Designing a minibinder against PetP

The target is PetP, a helix-turn-helix transcriptional regulator from Alphaproteobacteria: MSQTPPVPRSSHIPSLFLREDELKRGAELIMRSYAALGDAIDGVLAAKGLGRAHYRALLMIARNRELSLTDLQHLLRVRKQSLARIIRDLNAQNLITTRPAGRDRRLRLVALTESGLALESALFNAIRERMANAYRRAGPVAVGGFWDVLTALAGEDPISHE

The starting binder has 65 residues: SLEEEADRLLNAWMEAKDVGAPKEETDRLFNLYEKAQRAANGGEDEYEDYLEIYGNSSSSFFSWF

Predicted starting complex, target first:
């Protein structure tokens, strides 16, 4: 392995997987994978008049039993007005419910309805074989490493450690 | 402030949903919220909200999923 002249990255000592080109390769693969999965779900979304942010909301709500709307906004990385419209749209199709969380009426929890669970399942089915085929080709060691790297990259989610 | 009024209206809409208020009332409250939020935003173009909800990933590389 040849070393190139120092790149202006203060205090880094290169390792096999910490070279600049390896880091860029990983970032590119994540972006390409995200786009490909989004393309797979767009057909199901369009049939319901929904967008990818609606799907991201359904996914986060399905994965988190005690999810607040504030935490959902942070997970989605959307402005407050976009969150409000997403919630209105999902509620209008009876895909979600909300309820106050105790005494603080500004803190609200959100959950999927039966119809919301069915739609989230249909959206996942649009990508299920793509994910399964990738896992089969990669094998269990690679899948475990994939989960470890993506977990580390996603960072600590405020709602995940509760 | 304008943002505080928008927040108040959004909470009112959610409270109406909590008690099962009629669709006409909840729609009215949401419309009031949207007008107040637009005023708080200085009349910003609603196209940004559309892109945020329906736009593909190529328009925002930092969006999750």
């Amino acid at each position: 392995m040849s070393q190139t002249p120092p790149v202006p990255r203060s205090s880094h000592i290169p390792s096999l997987f910490l070279r600049e080109d390896e880091l860029k390769r990983g970032a590119e693969l994540i972006m390409r994978s995200y786009a490909a999965l989004g393309d797979a779900i767009d057909g199901v979304l369009a049939a319901k008049g929904l967008g990818r942010a609606h799907y991201r909301a359904l996914l986060m709500i399905a994965r988190n039993r005690e999810l607040s709307l504030t935490d959902l906004q942070h997970l989605l990385r959307v402005r407050k007005q976009s969150l409000a419209r997403i919630i209105r749209d999902l509620n209008a199709q009876n895909l979600i419910t909300t309820r106050p969380a105790g005494r603080d009426r500004r803190l609200r929890l959100v959950a999927l309805t039966e119809s919301g669970l069915a739609l989230e399942s249909a959206l996942f089915n649009a990508i299920r074989e793509r994910m399964a085929n990738a896992y089969r080709r990669a094998g269990p060691v690679a899948v475990g490493g994939f989960w470890d790297v993506l977990t580390a990259l996603a960072g600590e989610d405020p709602i995940s450690h509760e | 402030s304008l943002e505080e009024e928008a927040d108040r209206l959004l909470n009112a809409w959610m409270e109406a949903k909590d008690v099962g208020a009629p669709k006409e009332e909840t729609d009215r409250l949401f419309n009031l919220y949207e007008k107040a939020q637009r005023a708080a935003n200085g009349g910003e173009d609603e196209y940004e909200d559309y892109l945020e909800i329906y736009g593909n990933s190529s328009s925002s590389f930092f969006s999750w999923f």

The site centres on the target's helix from Lys80 to Asn91, with Arg79 just before it and Leu69, His54 and Arg108 nearby. It is rich in positive charge, interspersed with nonpolar surface. All structures and binding effects here are computational predictions, with no experimental measurements behind them. Each candidate is made from the working design, the best so far, and compared with it.

Q: How is predicted binding affected by Asn41Thr/Ile53Ser?

A: Very negatively, and no reliable pose emerges. Binder Asn41 only grazes target Gln81, but binder Ile53 nestles against target Ser82, Arg85 and Ile86. Small, polar serine probably cannot fill that space, though the replacements are not tested separately.

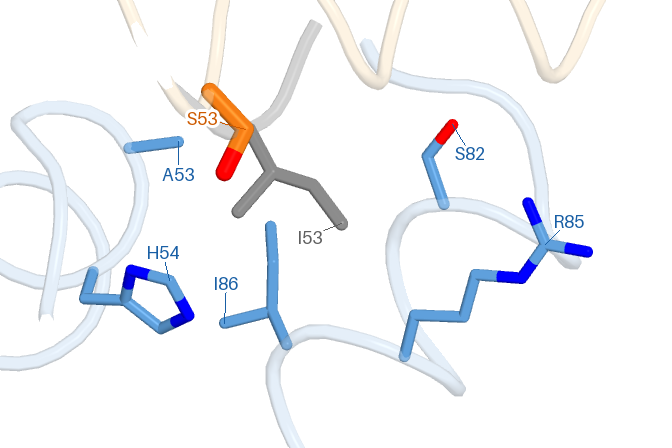
Ile53Ser near target Ser82, Arg85 and Ile86, with the old side chain gray, the new one orange and target residues blue. Throughout, dashed lines are the polar contacts of just the one model drawn; the text goes by what most predictions agree on, which may be fewer bonds.

Q: Would the binder be expected to bind better or worse after Lys17Arg/Phe65Tyr?

A: Neither, it should be similar. Binder Arg17 keeps lysine's contact with target Asn91 and adds a hydrogen bond to target Thr98, without evident benefit. Binder residue 65 has no lasting contact in either form. The working design stays.

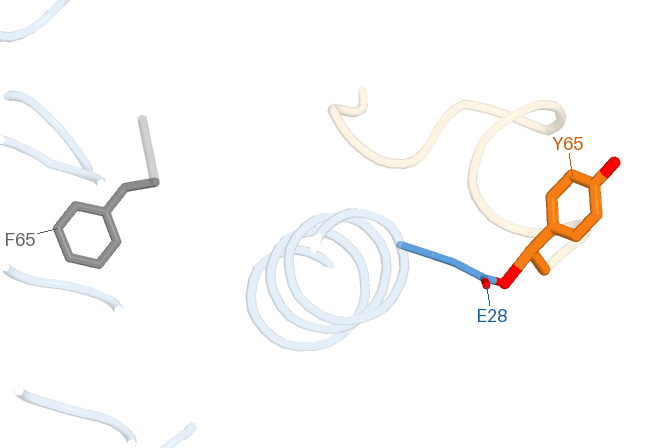
Phe65Tyr near target Glu28, with the old binder laid onto the new pose.

Q: Is Glu15Gln/Tyr33Asp predicted to give a stronger binder, a weaker binder or no change?

A: A much weaker binder, with no dependable pose. Glutamine cannot keep binder Glu15's salt bridge to target Arg105, and aspartate puts a charge where the binder's Tyr33 ring covers target Ala84. Either loss could be responsible.

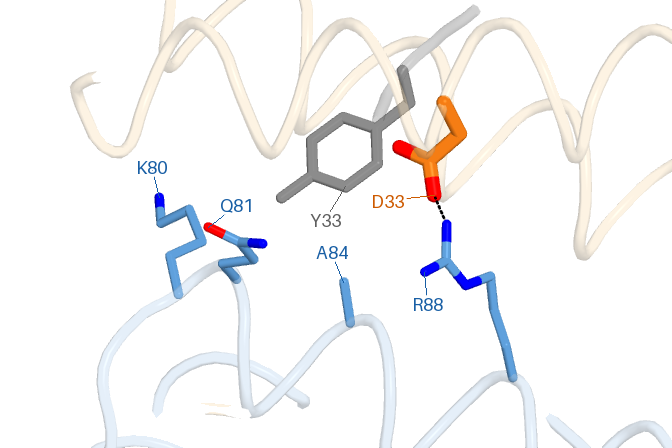
Tyr33Asp near target Lys80, Gln81, Ala84 and Arg88.

Q: What does Met14Phe/Ser57Gly do to predicted binding?

A: It improves it. Binder Met14 lies against target Leu69 and Arg108; phenylalanine keeps these contacts and also reaches target Ile87 and Thr98. Binder residue 57 makes no consistent contact before or after, so a ring filling this largely nonpolar patch is the likelier cause, though unproven. Both replacements enter the working design.

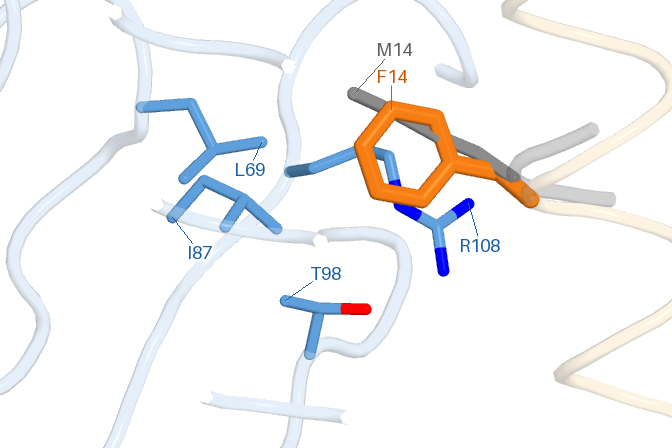
Met14Phe among target Leu69, Ile87, Thr98 and Arg108.

Q: Should binding be better or worse after Phe30Lys/Asp49Ser/Tyr54Phe?

A: Far worse, by prediction, and the binder cannot be placed reliably. Binder Phe30 rests on target Ala84, Arg85 and Arg88, where lysine would bring positive charge beside the arginines. Serine gives up binder Asp49's salt bridge to target Arg79, and binder Tyr54, which lies against target His54, loses its hydroxyl. Their separate effects are unknown.

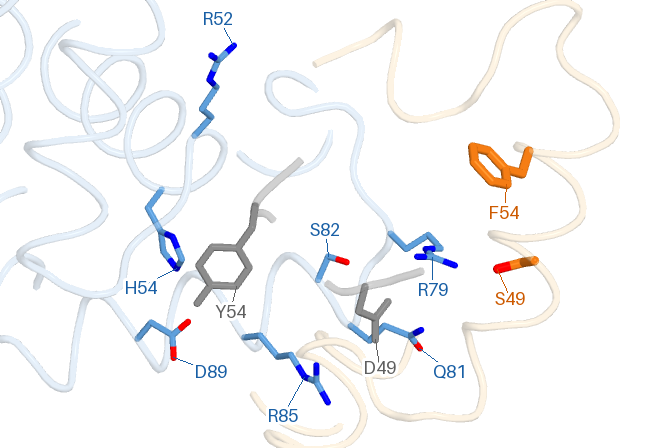
Tyr54Phe and Asp49Ser near target His54, Arg79 and Ser82, with the variant laid onto the earlier design's pose.

Q: Where does the prediction put Asp7Leu/Asp49Glu/Ile53Tyr: stronger, weaker or unchanged?

A: Much weaker. Binder Leu7 loses the salt bridge to target Lys80, and binder Glu49 keeps target Gln81 but loses Arg79 and Ser82. Binder Tyr53 hydrogen-bonds to target His54 and Asp89, yet lacks isoleucine's backbone bonds to target Arg52 and Ala53. Its bulk may also dislodge binder Tyr54, which leaves target Leu50 and His54.

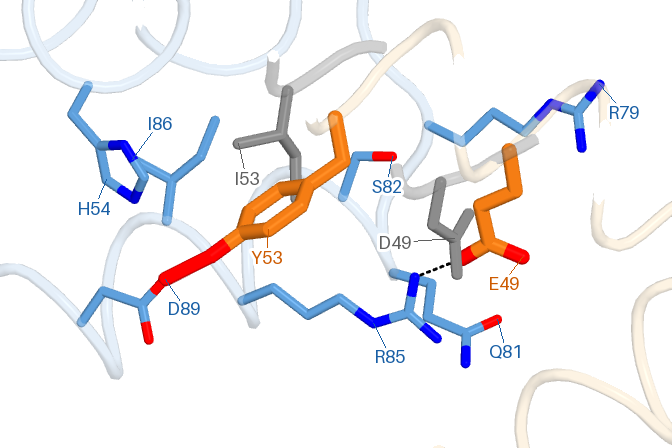
Ile53Tyr and Asp49Glu near target His54, Gln81, Arg85, Ile86 and Asp89.

Q: How is computed binding affected by Lys17Glu/Glu46Asp/Phe61Leu?

A: Positively. Binder Asp46 forms a salt bridge with target Arg85, which the longer glutamate only brushes in the working design. Binder Leu61 meets target Tyr34, where phenylalanine has no stable contact. Binder residue 17 still just grazes target Asn91, though its new negative charge may suit this positive site. Credit cannot be divided, and all three are carried forward.

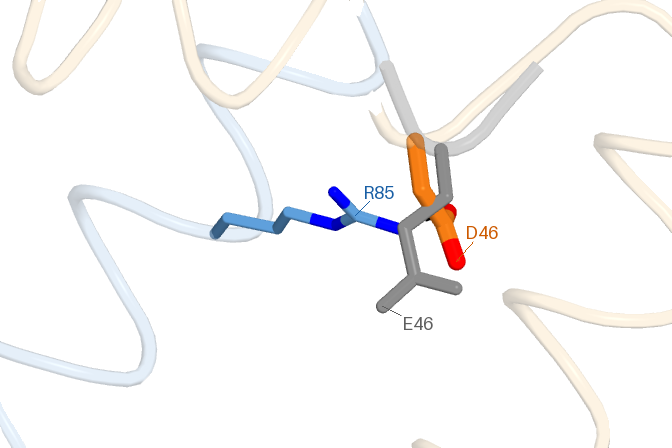
Epected side-chain positions for Glu46Asp beside target Arg85.

Q: Would you expect better or worse binding after Tyr33Arg/Glu34Arg/Asn56Ser?

A: The prediction is far worse, with no credible pose. The binder loses the Tyr33 ring over target Ala84, and its Glu34, which pairs with target Arg85, reverses charge. Repulsion from the positive target helix is a plausible cause. Binder Asn56 has no firm contact to lose.

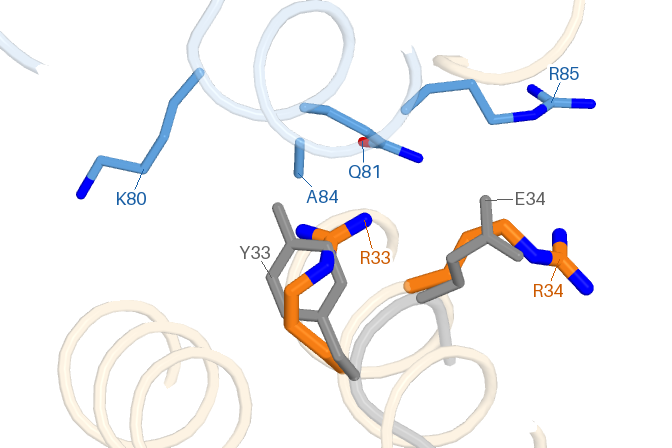
Tyr33Arg and Glu34Arg near target Lys80, Gln81, Ala84 and Arg85.

Q: Which bin fits the prediction for Phe30Trp/Glu48Pro: stronger binder, weaker binder or no change?

A: Weaker binder. Binder Trp30 touches the same target residues as phenylalanine, and binder Pro48 skims target Arg79, where glutamate has no steady hold. Elsewhere, binder Asp27 gains a salt bridge to target Arg88, while binder Trp13 leaves target Ile87. The larger ring may crowd its neighbours, or proline may disturb the binder's third helix.

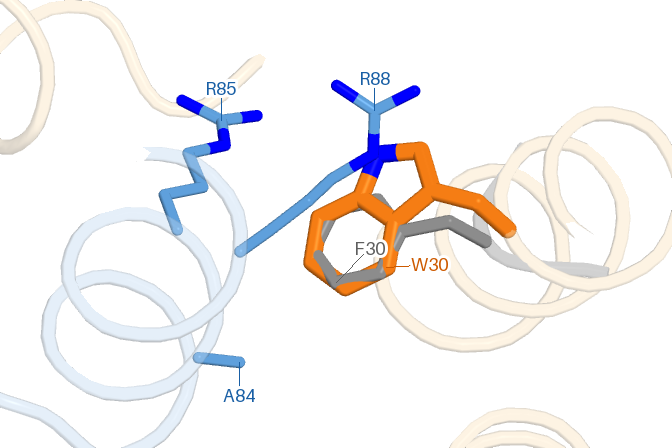
Phe30Trp against target Ala84, Arg85 and Arg88.

Q: How does modelled binding respond to Asn41Trp/Ile53Phe?

A: Very negatively. Binder Trp41 lies across target Arg79 and Gln81, more than asparagine reaches. Binder Phe53 keeps target Ile86 and trades Ser82 for Ala53 and Arg85, while binder Phe62 loses target Tyr34. The added contacts do not explain the decline, though the large rings may fit awkwardly.

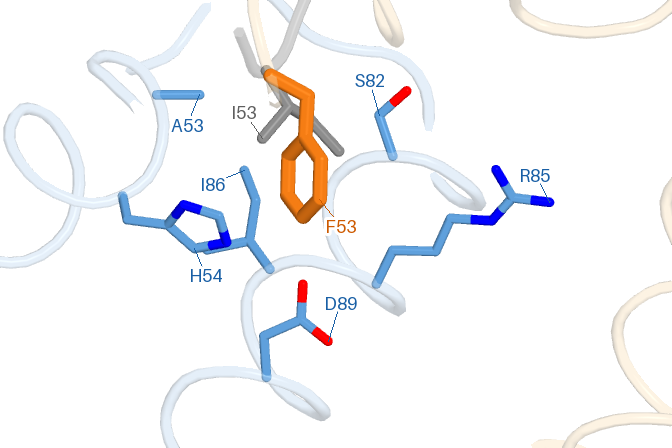
Ile53Phe near target Ala53, Ser82, Arg85 and Ile86.

Q: Is binding predicted to be better or worse after Glu3Val/Glu48Met/Glu52Arg?

A: Far worse. Binder Val3 drops the salt bridge to target Lys80. Binder Arg52 loses glutamate's faint contacts with target Ala53 and Arg56, and binder residue 48 remains unengaged. Together the replacements make the binder much less negative, which probably suits this site poorly.

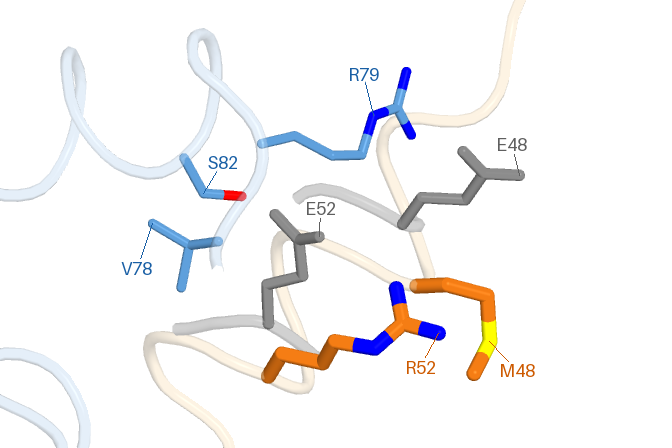
Glu52Arg and Glu48Met near target Val78, Arg79 and Ser82.

Q: Sort Asp18Leu by its predicted effect: stronger binder, weaker binder or no change?

A: Much weaker binder. Binder residue 18 exchanges its salt bridge to target Arg108 for nonpolar contact with target Leu69, and the pose shifts. Some new contacts appear, but binder Glu3 and Asp7 lose target Lys80, and binder Phe14 loses target Ile87. As this replacement comes alone, it suggests that the aspartate anchors the binder's first helix.

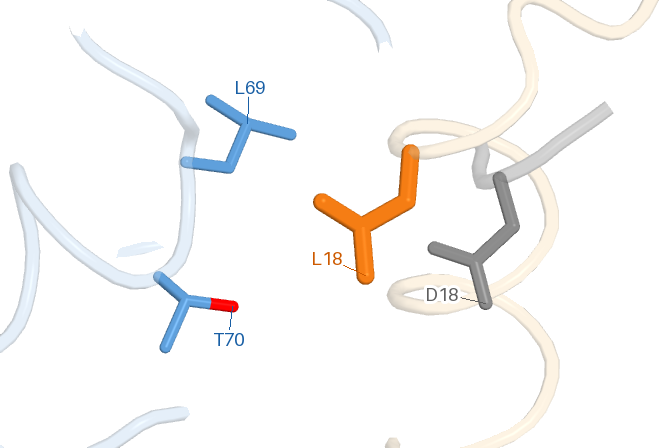
Asp18Leu near target Leu69 and Thr70, with the old binder laid onto the new pose.

Q: How is predicted binding affected by Leu10Tyr/Glu34Ser/Asp49Pro?

A: Very negatively. Binder Tyr10 reaches target Lys80, whereas leucine only skims target Ala84. However, binder Ser34 loses the salt bridge to target Arg85, and binder Pro49 loses target Arg79 and Ser82. Proline may also distort its helix, since nearby binder Ile53 leaves target Ser82.

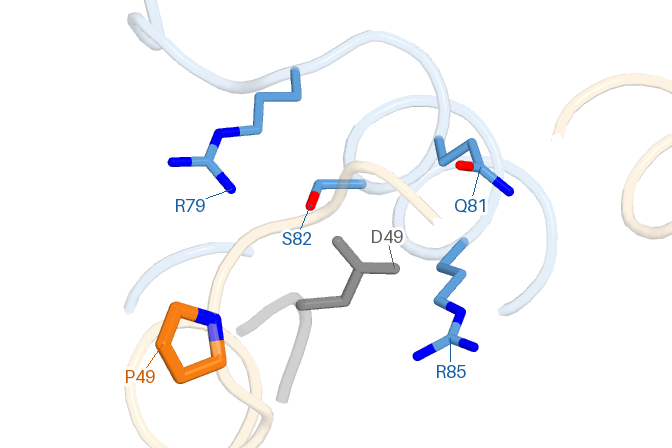
Asp49Pro near target Arg79, Gln81, Ser82 and Arg85.

Q: Would the modelled binder bind better or worse after Asp18Phe/Asp49Gln/Tyr54Ser?

A: Far worse, and the pose moves. Binder Phe18 abandons target Arg108 for Arg99 and Pro100. Binder Gln49 hydrogen-bonds to target Ser82 and the Arg79 backbone, without a salt bridge. Binder Ser54 makes backbone hydrogen bonds but has no ring to lay against target His54. Losing binder Asp18 again coincides with a shift, though all three may contribute.

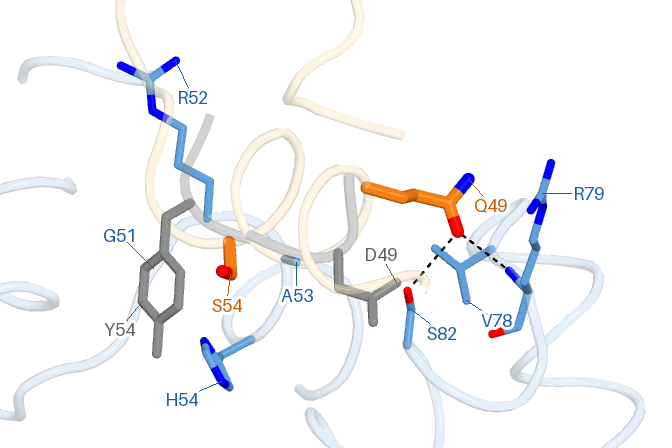
Tyr54Ser and Asp49Gln near target Gly51, Arg52, His54, Arg79 and Ser82.

Q: Does Asp49Ile give a stronger binder, a weaker binder or no change in the prediction?

A: A stronger binder. Binder Asp49 has a salt bridge to target Arg79 and a hydrogen bond to target Ser82. Isoleucine gives up both, but fits against target Arg79, Gln81, Ser82 and Arg85. Arginine and glutamine have nonpolar stems, and covering them apparently outweighs the polar bonds. Earlier losses involving this position all include other replacements, so they never show that aspartate is needed. Ile49 joins the working design.

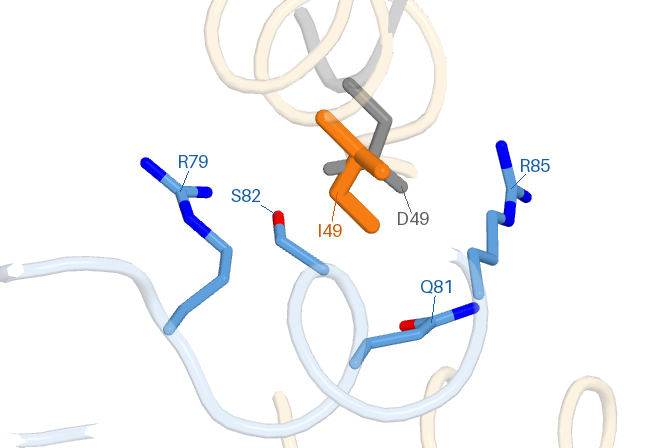
Asp49Ile among target Arg79, Gln81, Ser82 and Arg85.

Q: How is computed binding affected by Glu44Ile?

A: It isn't, really. Binder Glu44, in a loop, has no persistent contact, and isoleucine leans on target Arg79. Binder Asn56 also gains target Arg52, while binder Phe14 loses target Thr98. These small changes may offset each other, and Glu44 stays.

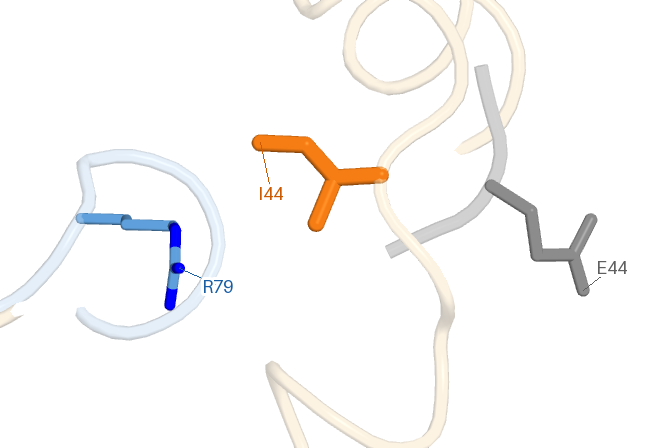
Glu44Ile beside target Arg79.

Q: Is the binder expected to do better or worse after Glu44Ile/Ile53Val/Asn56Ile?

A: Worse. This time binder Ile44 makes no lasting contact, nor does binder Ile56, where asparagine grazes target Arg52. Binder Val53 keeps target Ser82 and Ile86 but loses Arg85 and the backbone bonds to Arg52 and Ala53. Binder Tyr54 swaps target Gly49 and Leu50 for Asp89. Since Glu44Ile alone is neutral, the shorter valine is a reasonable suspect, though Asn56Ile may share the blame.

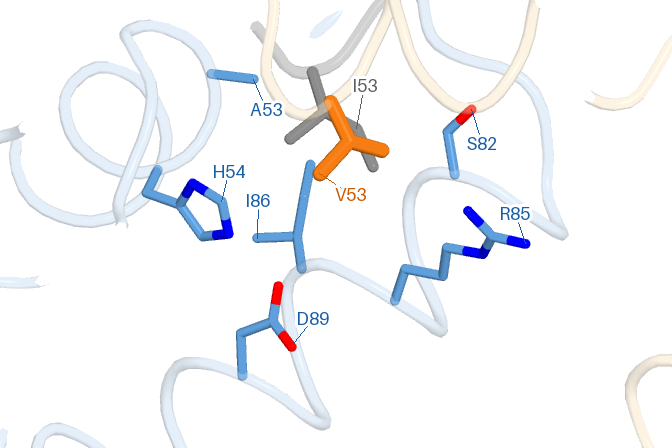
Ile53Val near target Ala53, Ser82, Arg85 and Ile86.

Q: Which predicted bin takes Asn11Tyr/Phe14Tyr/Glu17Asn: stronger binder, weaker binder or no change?

A: No change. Binder Tyr11 engages target Arg106 and Arg108, where asparagine merely brushes target Arg105. Binder Tyr14 keeps target Leu69 and Arg108 but loses Ile87 and Thr98, and binder Asn17 loses glutamate's hydrogen bond to target Asn91. Gains and losses may cancel, and the working design stays.

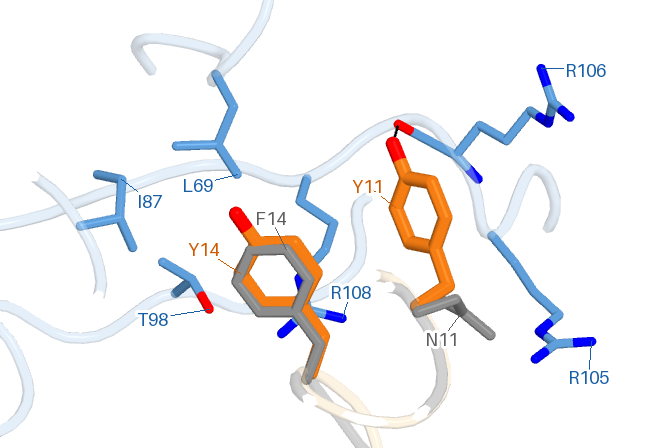
Phe14Tyr and Asn11Tyr near target Leu69, Ile87, Thr98, Arg106 and Arg108.

The best design overall carries Met14Phe/Lys17Glu/Glu46Asp/Asp49Ile/Ser57Gly/Phe61Leu. It has a confidently modelled interface and is predicted to bind far better than the start: SLEEEADRLLNAWFEAEDVGAPKEETDRLFNLYEKAQRAANGGEDDYEIYLEIYGNGSSSLFSWF

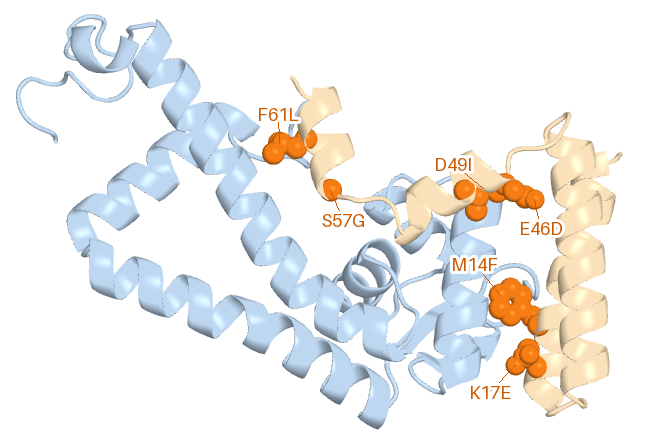
The final complex, with the target pale blue, the binder pale orange and side chains that differ from the start as orange spheres.

Against PetP, the predictions favor well-fitted nonpolar side chains surrounded by acidic ones. On the binder, that means Phe14 in the patch around target Leu69 and Ile87, Phe30 and Tyr33 over target Ala84, Ile49 between target Arg79 and Arg85, Ile53 against target Ile86, and Tyr54 beside target His54. Binder Leu61 adds contact with target Met31 and Tyr34. The favored acids are binder Asp18 for target Arg108, Glu3 and Asp7 for target Lys80, Glu34 and Asp46 for target Arg85, and Glu52 for target Arg79. Evidence is most direct for Asp18 and Ile49, as the rest comes from contacts and combined replacements.

The predictions disfavor a nonpolar residue at binder position 18. Less directly, they argue against added positive charge facing the target's central helix, proline in the binder's third helix, and anything larger or smaller than isoleucine at binder position 53. An extra contact is not always a gain, and a salt bridge can be worth trading where a nonpolar side chain fits the surface better.